User: The target is a DUF2093 domain-containing protein from Hyphomicrobiales.

Target sequence: MNRFEGPGAKEARIRYLDGDFQVASPGSFVRCAVTGESIPLDELKYWSVARQEAYVSATVSLAREIESNPAMRKR

Starting antibody Fv, numbered sequentially along each chain: VH: EVQLVESGGGLVQPGGSLRLSCAASGFTSDIYWMHWVRQAPGKGLEWVAKIRADDSNTYYADSVKGRFTISADTSKNTAYLQMNSLRAEDTAVYYCSRFGEYYDYLAFAYWGQGTLVTVSS VL: DIQMTQSPSSLSASVGDRVTITCRASQDISDTLAWYQQKPGKAPKLLIYSTDNLESGVPSRFSGSRSGTDFTLTISSLQPEDFATYYCQQGNTFRRITFGQGTKVEIK

Here is the predicted structure of the unmutated complex.
């Protein structure tokens, strides 16, 4: 069973930090900035401090980083 | 339906080692953080360490870093706290605990009964 | 580290009294504060999460509030079963969890 499917589950607002995050508004999940997929906070592993975005997977995170950084795109 | 059961506490001399276990049952997710919280006799609660059961990602309080190691065996739904180089100040009841799943996330909704560790000459 | 300072350390009160316990955070923690009740020989019991939300099964005489970094637990009419030690806890940062030092509520 999915941990965010309970009645009244609330999206958290998160301030992302290097190697950490702070909770700006309590909740149990966030959404992937690229796919819209819900990410339970217990499963949250990938985020960008600069963009203040969370990502569902390493692959999505890397793709977003490359898209957003012109220097990386020259490769 | 959720249960956490600690075991492995006992009497140990300073400099010794002890391994605590926290057996979990009734959880609906394979991925969760398990925490250890301790309480010295007559004192307040102190957070000790946490592990995410799926990948050995861990964090420790400064007071135990380098001496304690938290681990997990997902096939047994069990977390462990390996305590090395024990000191008198580590004497405490050790609880395992977990956050609530939904509205009460970030608060410790689930607690075991605790296991006593006594570090004494 | 976020320090949580509770006051008072202890208090004496009679059944029926209004009891107020304060917890101050050393920095902004938003609403990410919980309150626990603990009786001797027992594990802590969650009372209030996210500043002012009662955990299921907790009597309505318990309430929580916030003013900036000052958080308050109030028991509107103290009952015999409420003599216990109370702790606050912050969960604002992912890596670190901290508790207040506790407030013991004793019978007068």
């Amino acid at each position: 069973m999915n941990r965010f499917e309970g009645p009244g589950a609330k999206e958290a607002r998160i301030r992302y930090l290097d190697g950490d995050f702070q909770v700006a508004s309590p909740g149990s999940f966030v959404r992937c900035a690229v796919t819209g997929e819900s990410i339970p906070l217990d499963e949250l592993k990938y985020w960008s401090v600069a963009r203040q975005e969370a990502y569902v997977s390493a692959t999505v995170s890397l793709a977003r980083e490359i898209e957003s950084n012109p220097a990386m795109r020259k490769r | 339906e959720v249960q956490l059961v600690e075991s492995g506490g006992g009497l140990v001399q300073p400099g010794g080692s002890l391994r605590l276990s926290c057996a979990a049952s009734g959880f609906t997710s394979d991925i969760y953080w398990m925490h250890w919280v301790r309480q010295a006799p007559g004192k307040g609660l102190e957070w000790v360490a946490k592990i995410r059961a799926d990948d050995s990602n861990t964090y420790y309080a400064d007071s135990v870093k380098g001496r304690f190691t938290i681990s997990a065996d997902t096939s047994k739904n069990t977390a462990y706290l390996q305590m090395n180089s024990l000191r008198a100040e580590d004497t405490a009841v050790y609880y395992c605990s977990r956050f609530g799943e939904y509205y009460d996330y970030l608060a410790f909704a689930y607690w075991g009964q605790g296991t006593l560790v006594t570090v004494s000459s | 580290d976020i320090q949580m300072t509770q006051s008072p350390s202890s208090l004496s009160a009679s059944v029926g009294d209004r009891v107020t316990i304060t917890c101050r955070a050393s920095q902004d923690i938003s609403d990410t504060l919980a309150w626990y009740q603990q009786k001797p020989g027992k594990a802590p019991k969650l009372l209030i999460y996210s500043t002012d939300n009662l955990e299921s099964g907790v009597p309505s005489r318990f309430s929580g509030s916030r003013s900036g970094t000052d958080f308050t637990l109030t028991i509107s009419s103290l009952q015999p079963e409420d003599f216990a030690t109370y702790y606050c806890q912050q969960g604002n940062t992912f890596r670190r969890i901290t508790f207040g030092q506790g407030t013991k509520v004793e019978i007068k």

Model: Every structure and binding verdict here is a prediction from a modeled interface, not a measurement.

User: Is VH Tyr105Ile better, worse or tied with the starting design, our first reference?

Model: Worse, by prediction. This CDR-H3 tyrosine lies against target Ser28, Leu41 and Asp42, hydrogen bonding to the aspartate's backbone and side chain. Isoleucine lacks both ring and hydroxyl, and its placement is uncertain.

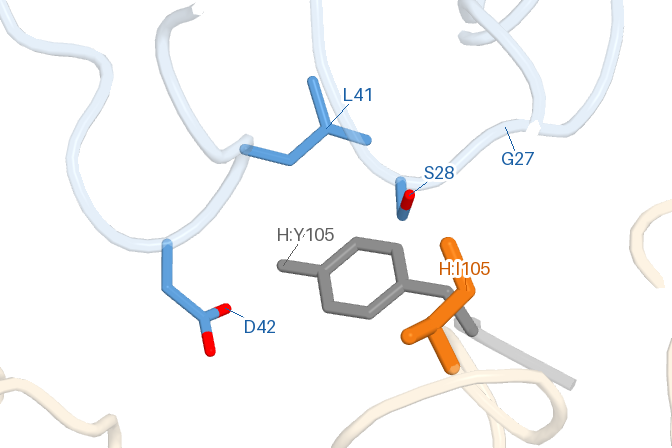
VH Tyr105Ile, with the old side chain gray, the new one orange, and target Ser28, Leu41 and Asp42 blue. Each close-up shows one of several predicted models, with close polar atoms joined by dashes; the description keeps to bonds found in a majority of the models.

User: Would ordering VL Ser30Leu + Asn92Gln give me a better binder?

Model: No, a far worse one is predicted. Ser30 in CDR-L1 and Asn92 in CDR-L3 hydrogen bond to the target backbone at Ala24 and Val23, respectively. Losing the hydroxyl or lengthening the amide could disrupt this, but no reliable pose emerges.

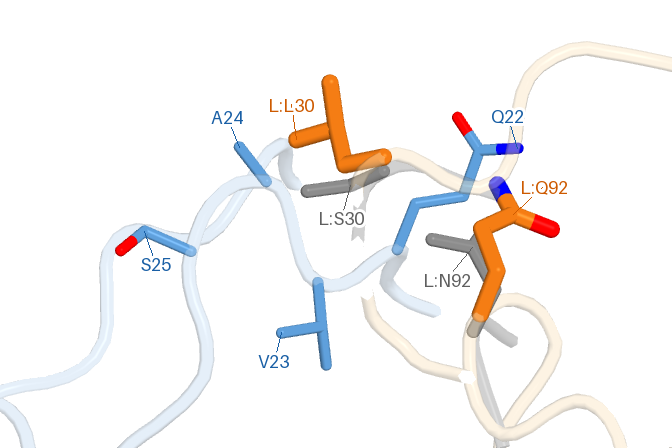
VL Ser30Leu + Asn92Gln, overlaid on the reference pose near target Val23 and Ala24.

User: What happens to binding with VH Tyr102His?

Model: Predicted binding gets much weaker. This CDR-H3 tyrosine covers target Arg3, Phe4 and Gly6. The smaller, more polar histidine may cover them poorly, though its contacts are unresolved.

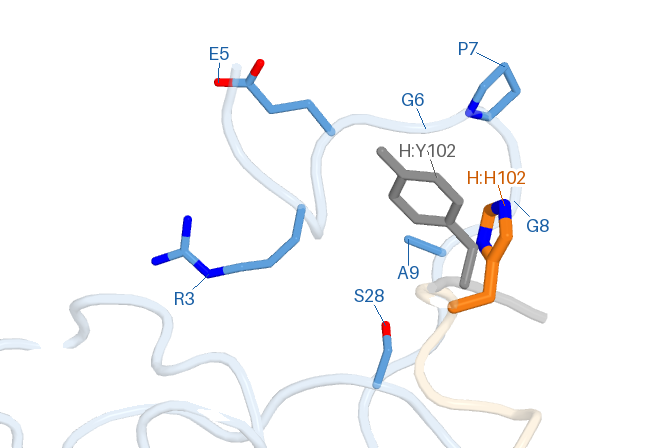
VH Tyr102His, overlaid on the reference pose near target Arg3 and Gly6.

User: Is binding impaired by VH Tyr105Leu?

Model: Yes, in the model, which cannot place the variant confidently. Leucine fares like isoleucine, suggesting that hydrophobic bulk alone cannot replace tyrosine's ring and its bonds to target Asp42.

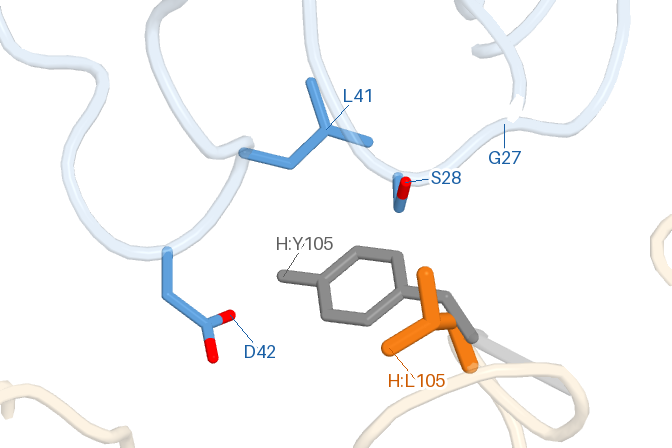
VH Tyr105Leu beside target Ser28, Leu41 and Asp42.

User: Would I regret ordering VH Ser29Asn + VL Asn92Leu?

Model: Probably; predicted binding gets far worse. Ser29 in CDR-H1 only grazes target Arg3, while leucine cannot reproduce Asn92's side-chain bond to target Val23. That loss is a plausible cause, but the pose is uncertain and neither mutation is tested alone.

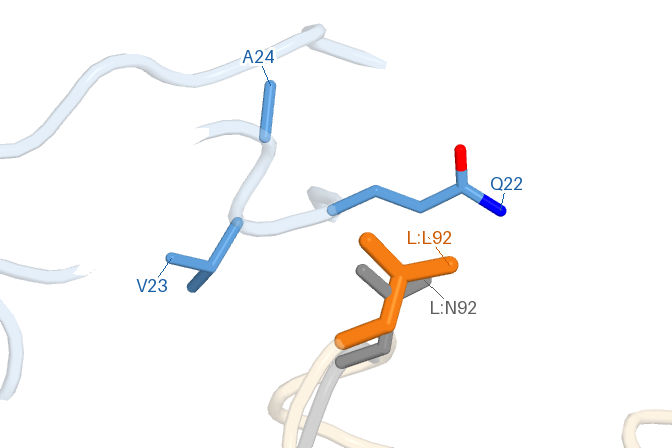
VL Asn92Leu beside target Gln22, Val23 and Ala24.

User: How would you tag VH Ile31Arg: better, worse or tie?

Model: Worse, as computed. Ile31 in CDR-H1 rests against target Glu43. Arginine could in principle pair with that acid, but no dependable pose supports this; compact packing may matter more.

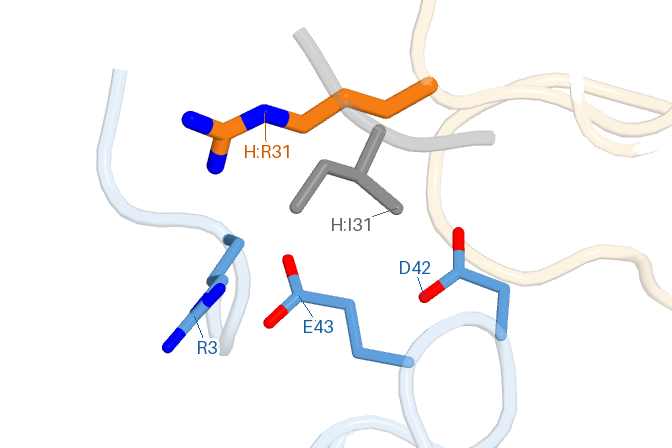
VH Ile31Arg beside target Arg3, Asp42 and Glu43.

User: Would VH Tyr103Ala give me a better binder than I have now?

Model: Yes, a better predicted binder, which replaces the start as the reference. The CDR-H3 tyrosine leans on target Pro7 and Gly8. Alanine keeps the Gly8 contact and adds a backbone-to-backbone hydrogen bond there, while VH Tyr102 gains contact with target Ala9. Less bulk probably lets the backbones approach.

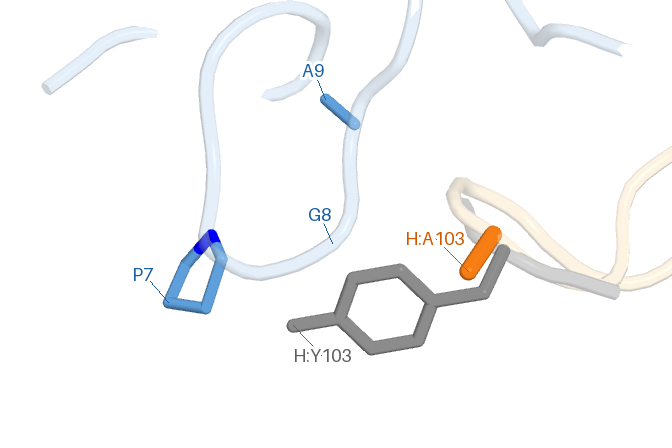
VH Tyr103Ala beside target Pro7, Gly8 and Ala9.

User: What happens if we go with VL Asp28Leu + Ser30Asn?

Model: Predicted binding improves, and both CDR-L1 mutations join the reference. Position 28 has no lasting target contact before or after. Asn30 still touches target Ala24, but its hydrogen bond moves from that residue's backbone to Val23's. The amide's longer reach may help, though this trial cannot divide the credit.

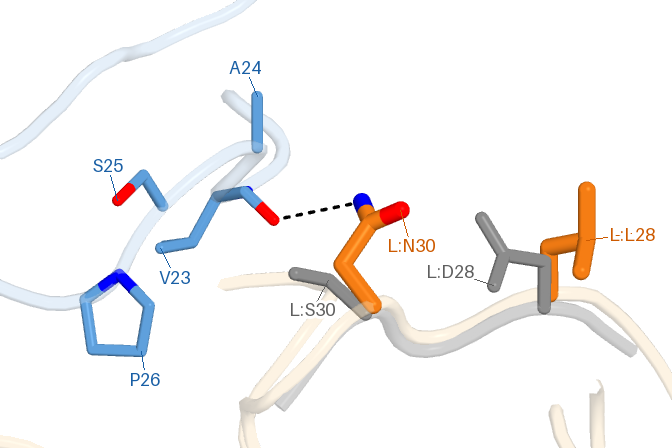
VL Asp28Leu + Ser30Asn with target Val23, Ala24 and Pro26.

User: Does VH Phe99Tyr + Glu101Asp impair binding?

Model: Yes, that is the prediction. In CDR-H3, neither ring at 99 steadily engages the target. Glu101 brushes target Ser28, whereas Asp101 forms a salt bridge with target Arg3. These contacts do not explain the decline.

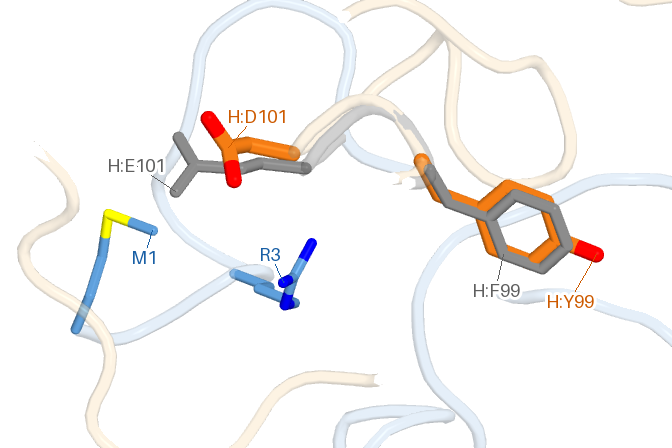
VH Phe99Tyr + Glu101Asp with target Met1 and Arg3.

User: Is VL Ile29Glu something I'd regret ordering?

Model: Probably; modeled binding is far worse. Ile29 hardly reaches target Val23, so it may mainly support CDR-L1 from within, a role ill suited to a charge. The variant's pose is too uncertain to confirm that.

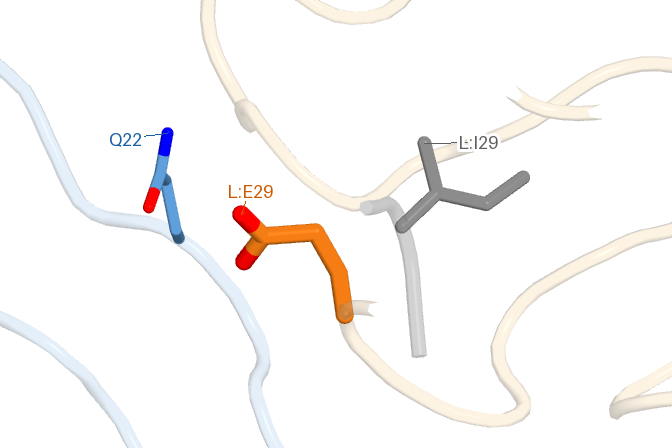
VL Ile29Glu with target Gln22.

User: Better, worse or tie for VH Tyr105Phe + VL Arg95Ala?

Model: Predicted worse. Phenylalanine keeps tyrosine's packing but loses its hydrogen bonds to target Asp42. Ala95 in CDR-L3 retains arginine's packing and backbone bond with target Asp20. New bonds from VH Arg52 and Tyr59 to the target backbone, at Glu43 and Gly19, apparently fail to compensate. The missing hydroxyl is the likelier cause, though it is not isolated.

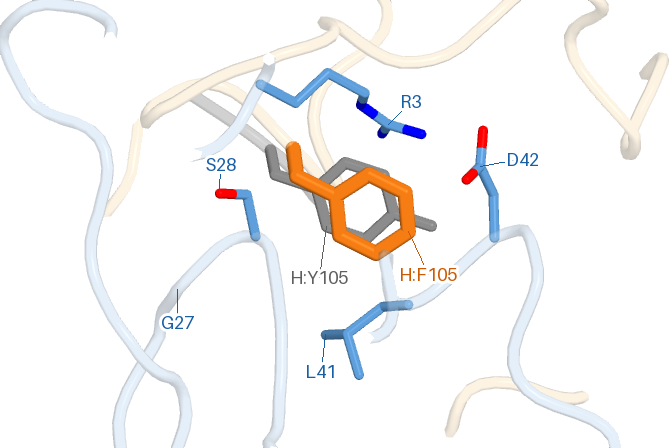
VH Tyr105Phe beside target Ser28, Leu41 and Asp42.

User: Would ordering VH Tyr59Phe get me a better binder?

Model: Yes, by prediction, and it enters the reference. This CDR-H2 tyrosine skims target Gly19, while phenylalanine makes no steady contact. VL Phe94 gains packing against target Asp20, so removing the hydroxyl may help indirectly.

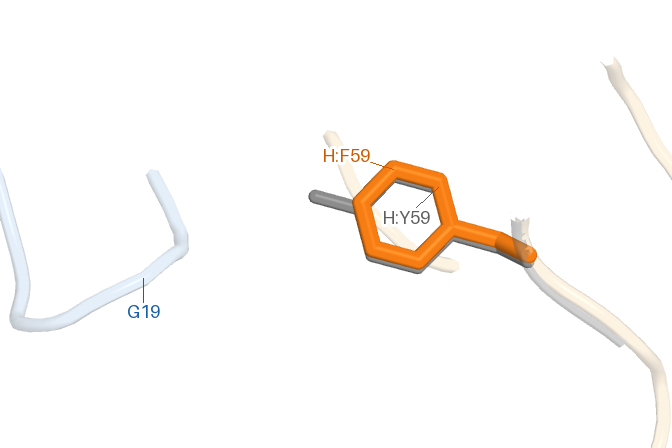
VH Tyr59Phe with target Gly19.

User: What does VL Phe94Asn do to binding?

Model: It becomes much weaker in the model. This CDR-L3 position keeps its backbone bonds to target Asp20 and Phe21 and still touches Phe21, but stops packing against Asp20. VL Arg95 also loses hydrogen bonds to target Gly19 and Asp20, and VH Tyr102 loses target Phe4. The ring may brace the wider interface.

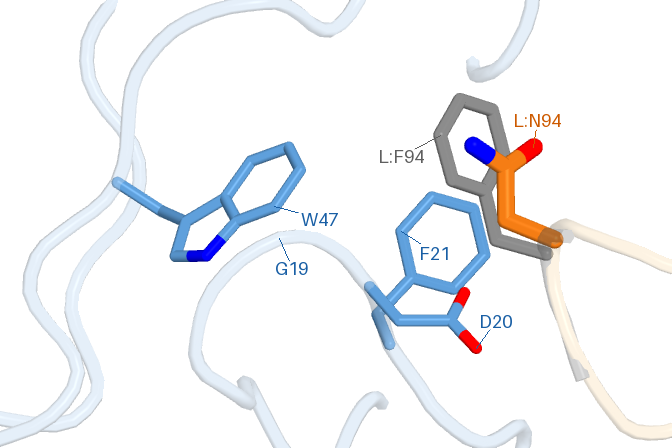
VL Phe94Asn beside target Asp20, Phe21 and Trp47.

User: Is binding impaired by VH Arg52Tyr + Tyr102Arg?

Model: Yes, severely, by prediction. Arg52 in CDR-H2 bonds to the target backbone at Asp42 and Leu44, despite the like charge of nearby target Lys45. VH Tyr102 now covers target Phe4, Gly6 and Ala9. Either role could suffer, but the new contacts cannot be assigned.

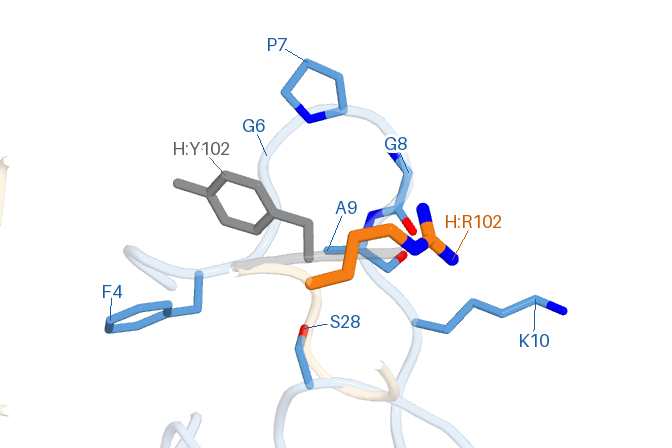
VH Tyr102Arg, overlaid on the reference pose near target Phe4, Gly6 and Ala9.

User: Would I regret choosing VH Tyr105Met + VL Phe94Val?

Model: Probably; expected binding is far worse, with no trustworthy pose. Methionine removes the ring and hydroxyl facing target Asp42, and valine removes the ring against target Asp20 and Phe21. Both losses may contribute.

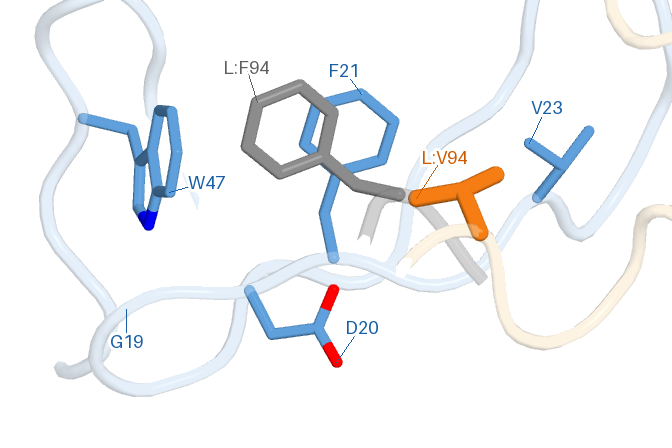
VL Phe94Val, overlaid on the reference pose near target Asp20 and Phe21.

User: Which tag fits VL Thr32Tyr: better, worse or tie?

Model: Far worse, as predicted. This small CDR-L1 residue sits against target Val23. Tyrosine may crowd the site, though its position is unresolved.

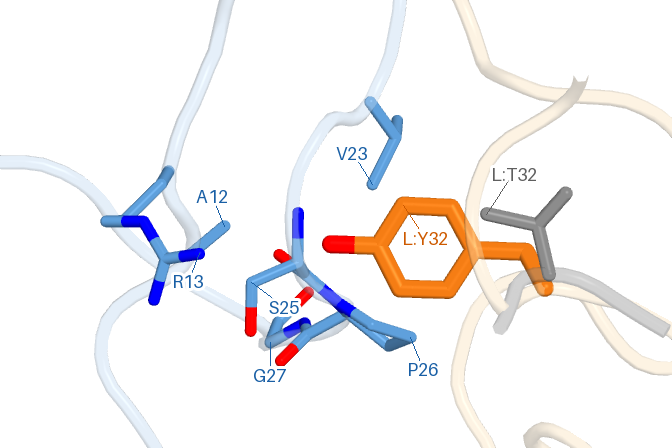
VL Thr32Tyr, overlaid on the reference pose near target Val23 and Pro26.

User: Which design comes out best, and what does this target want?

Model: The best carries VH Tyr59Phe + Tyr103Ala and VL Asp28Leu + Ser30Asn. It is predicted to bind far better than the start, with moderate confidence in its interface.

Final sequence: VH: EVQLVESGGGLVQPGGSLRLSCAASGFTSDIYWMHWVRQAPGKGLEWVAKIRADDSNTFYADSVKGRFTISADTSKNTAYLQMNSLRAEDTAVYYCSRFGEYADYLAFAYWGQGTLVTVSS VL: DIQMTQSPSSLSASVGDRVTITCRASQLINDTLAWYQQKPGKAPKLLIYSTDNLESGVPSRFSGSRSGTDFTLTISSLQPEDFATYYCQQGNTFRRITFGQGTKVEIK

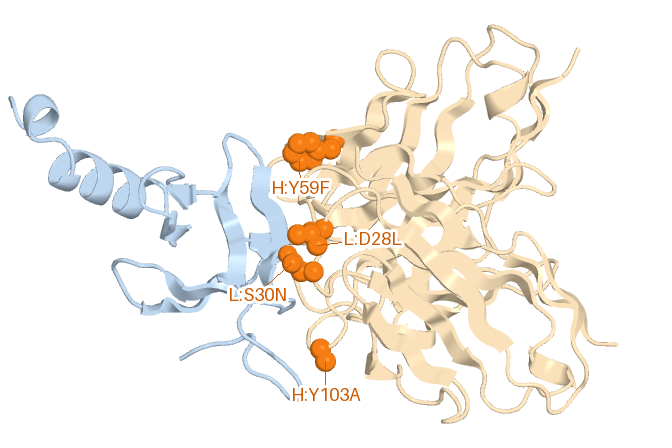
The final complex, with the target pale blue, the binder pale orange and the mutated side chains as orange spheres.

In VH, the predictions favor tyrosine at 105, with its hydroxyl available to target Asp42, tyrosine at 102 against target Phe4, Gly6 and Ala9, and a small residue at 103 beside target Gly8. They prefer isoleucine to arginine at 31 and phenylalanine to tyrosine at 59. The modeled interface also retains VH Arg52's bonds to the target backbone and VH Asp54's salt bridge with target Lys45, neither tested alone.

In VL, they favor hydrogen bonding along the target strand from Asp20 to Ala24, with phenylalanine at 94, compact threonine at 32 and, on evidence from paired mutations, asparagines at 30 and 92. They disfavor aliphatic replacements at VH 105, histidine at VH 102, an acid at VL 29, a large ring at VL 32 and loss of the ring at VL 94.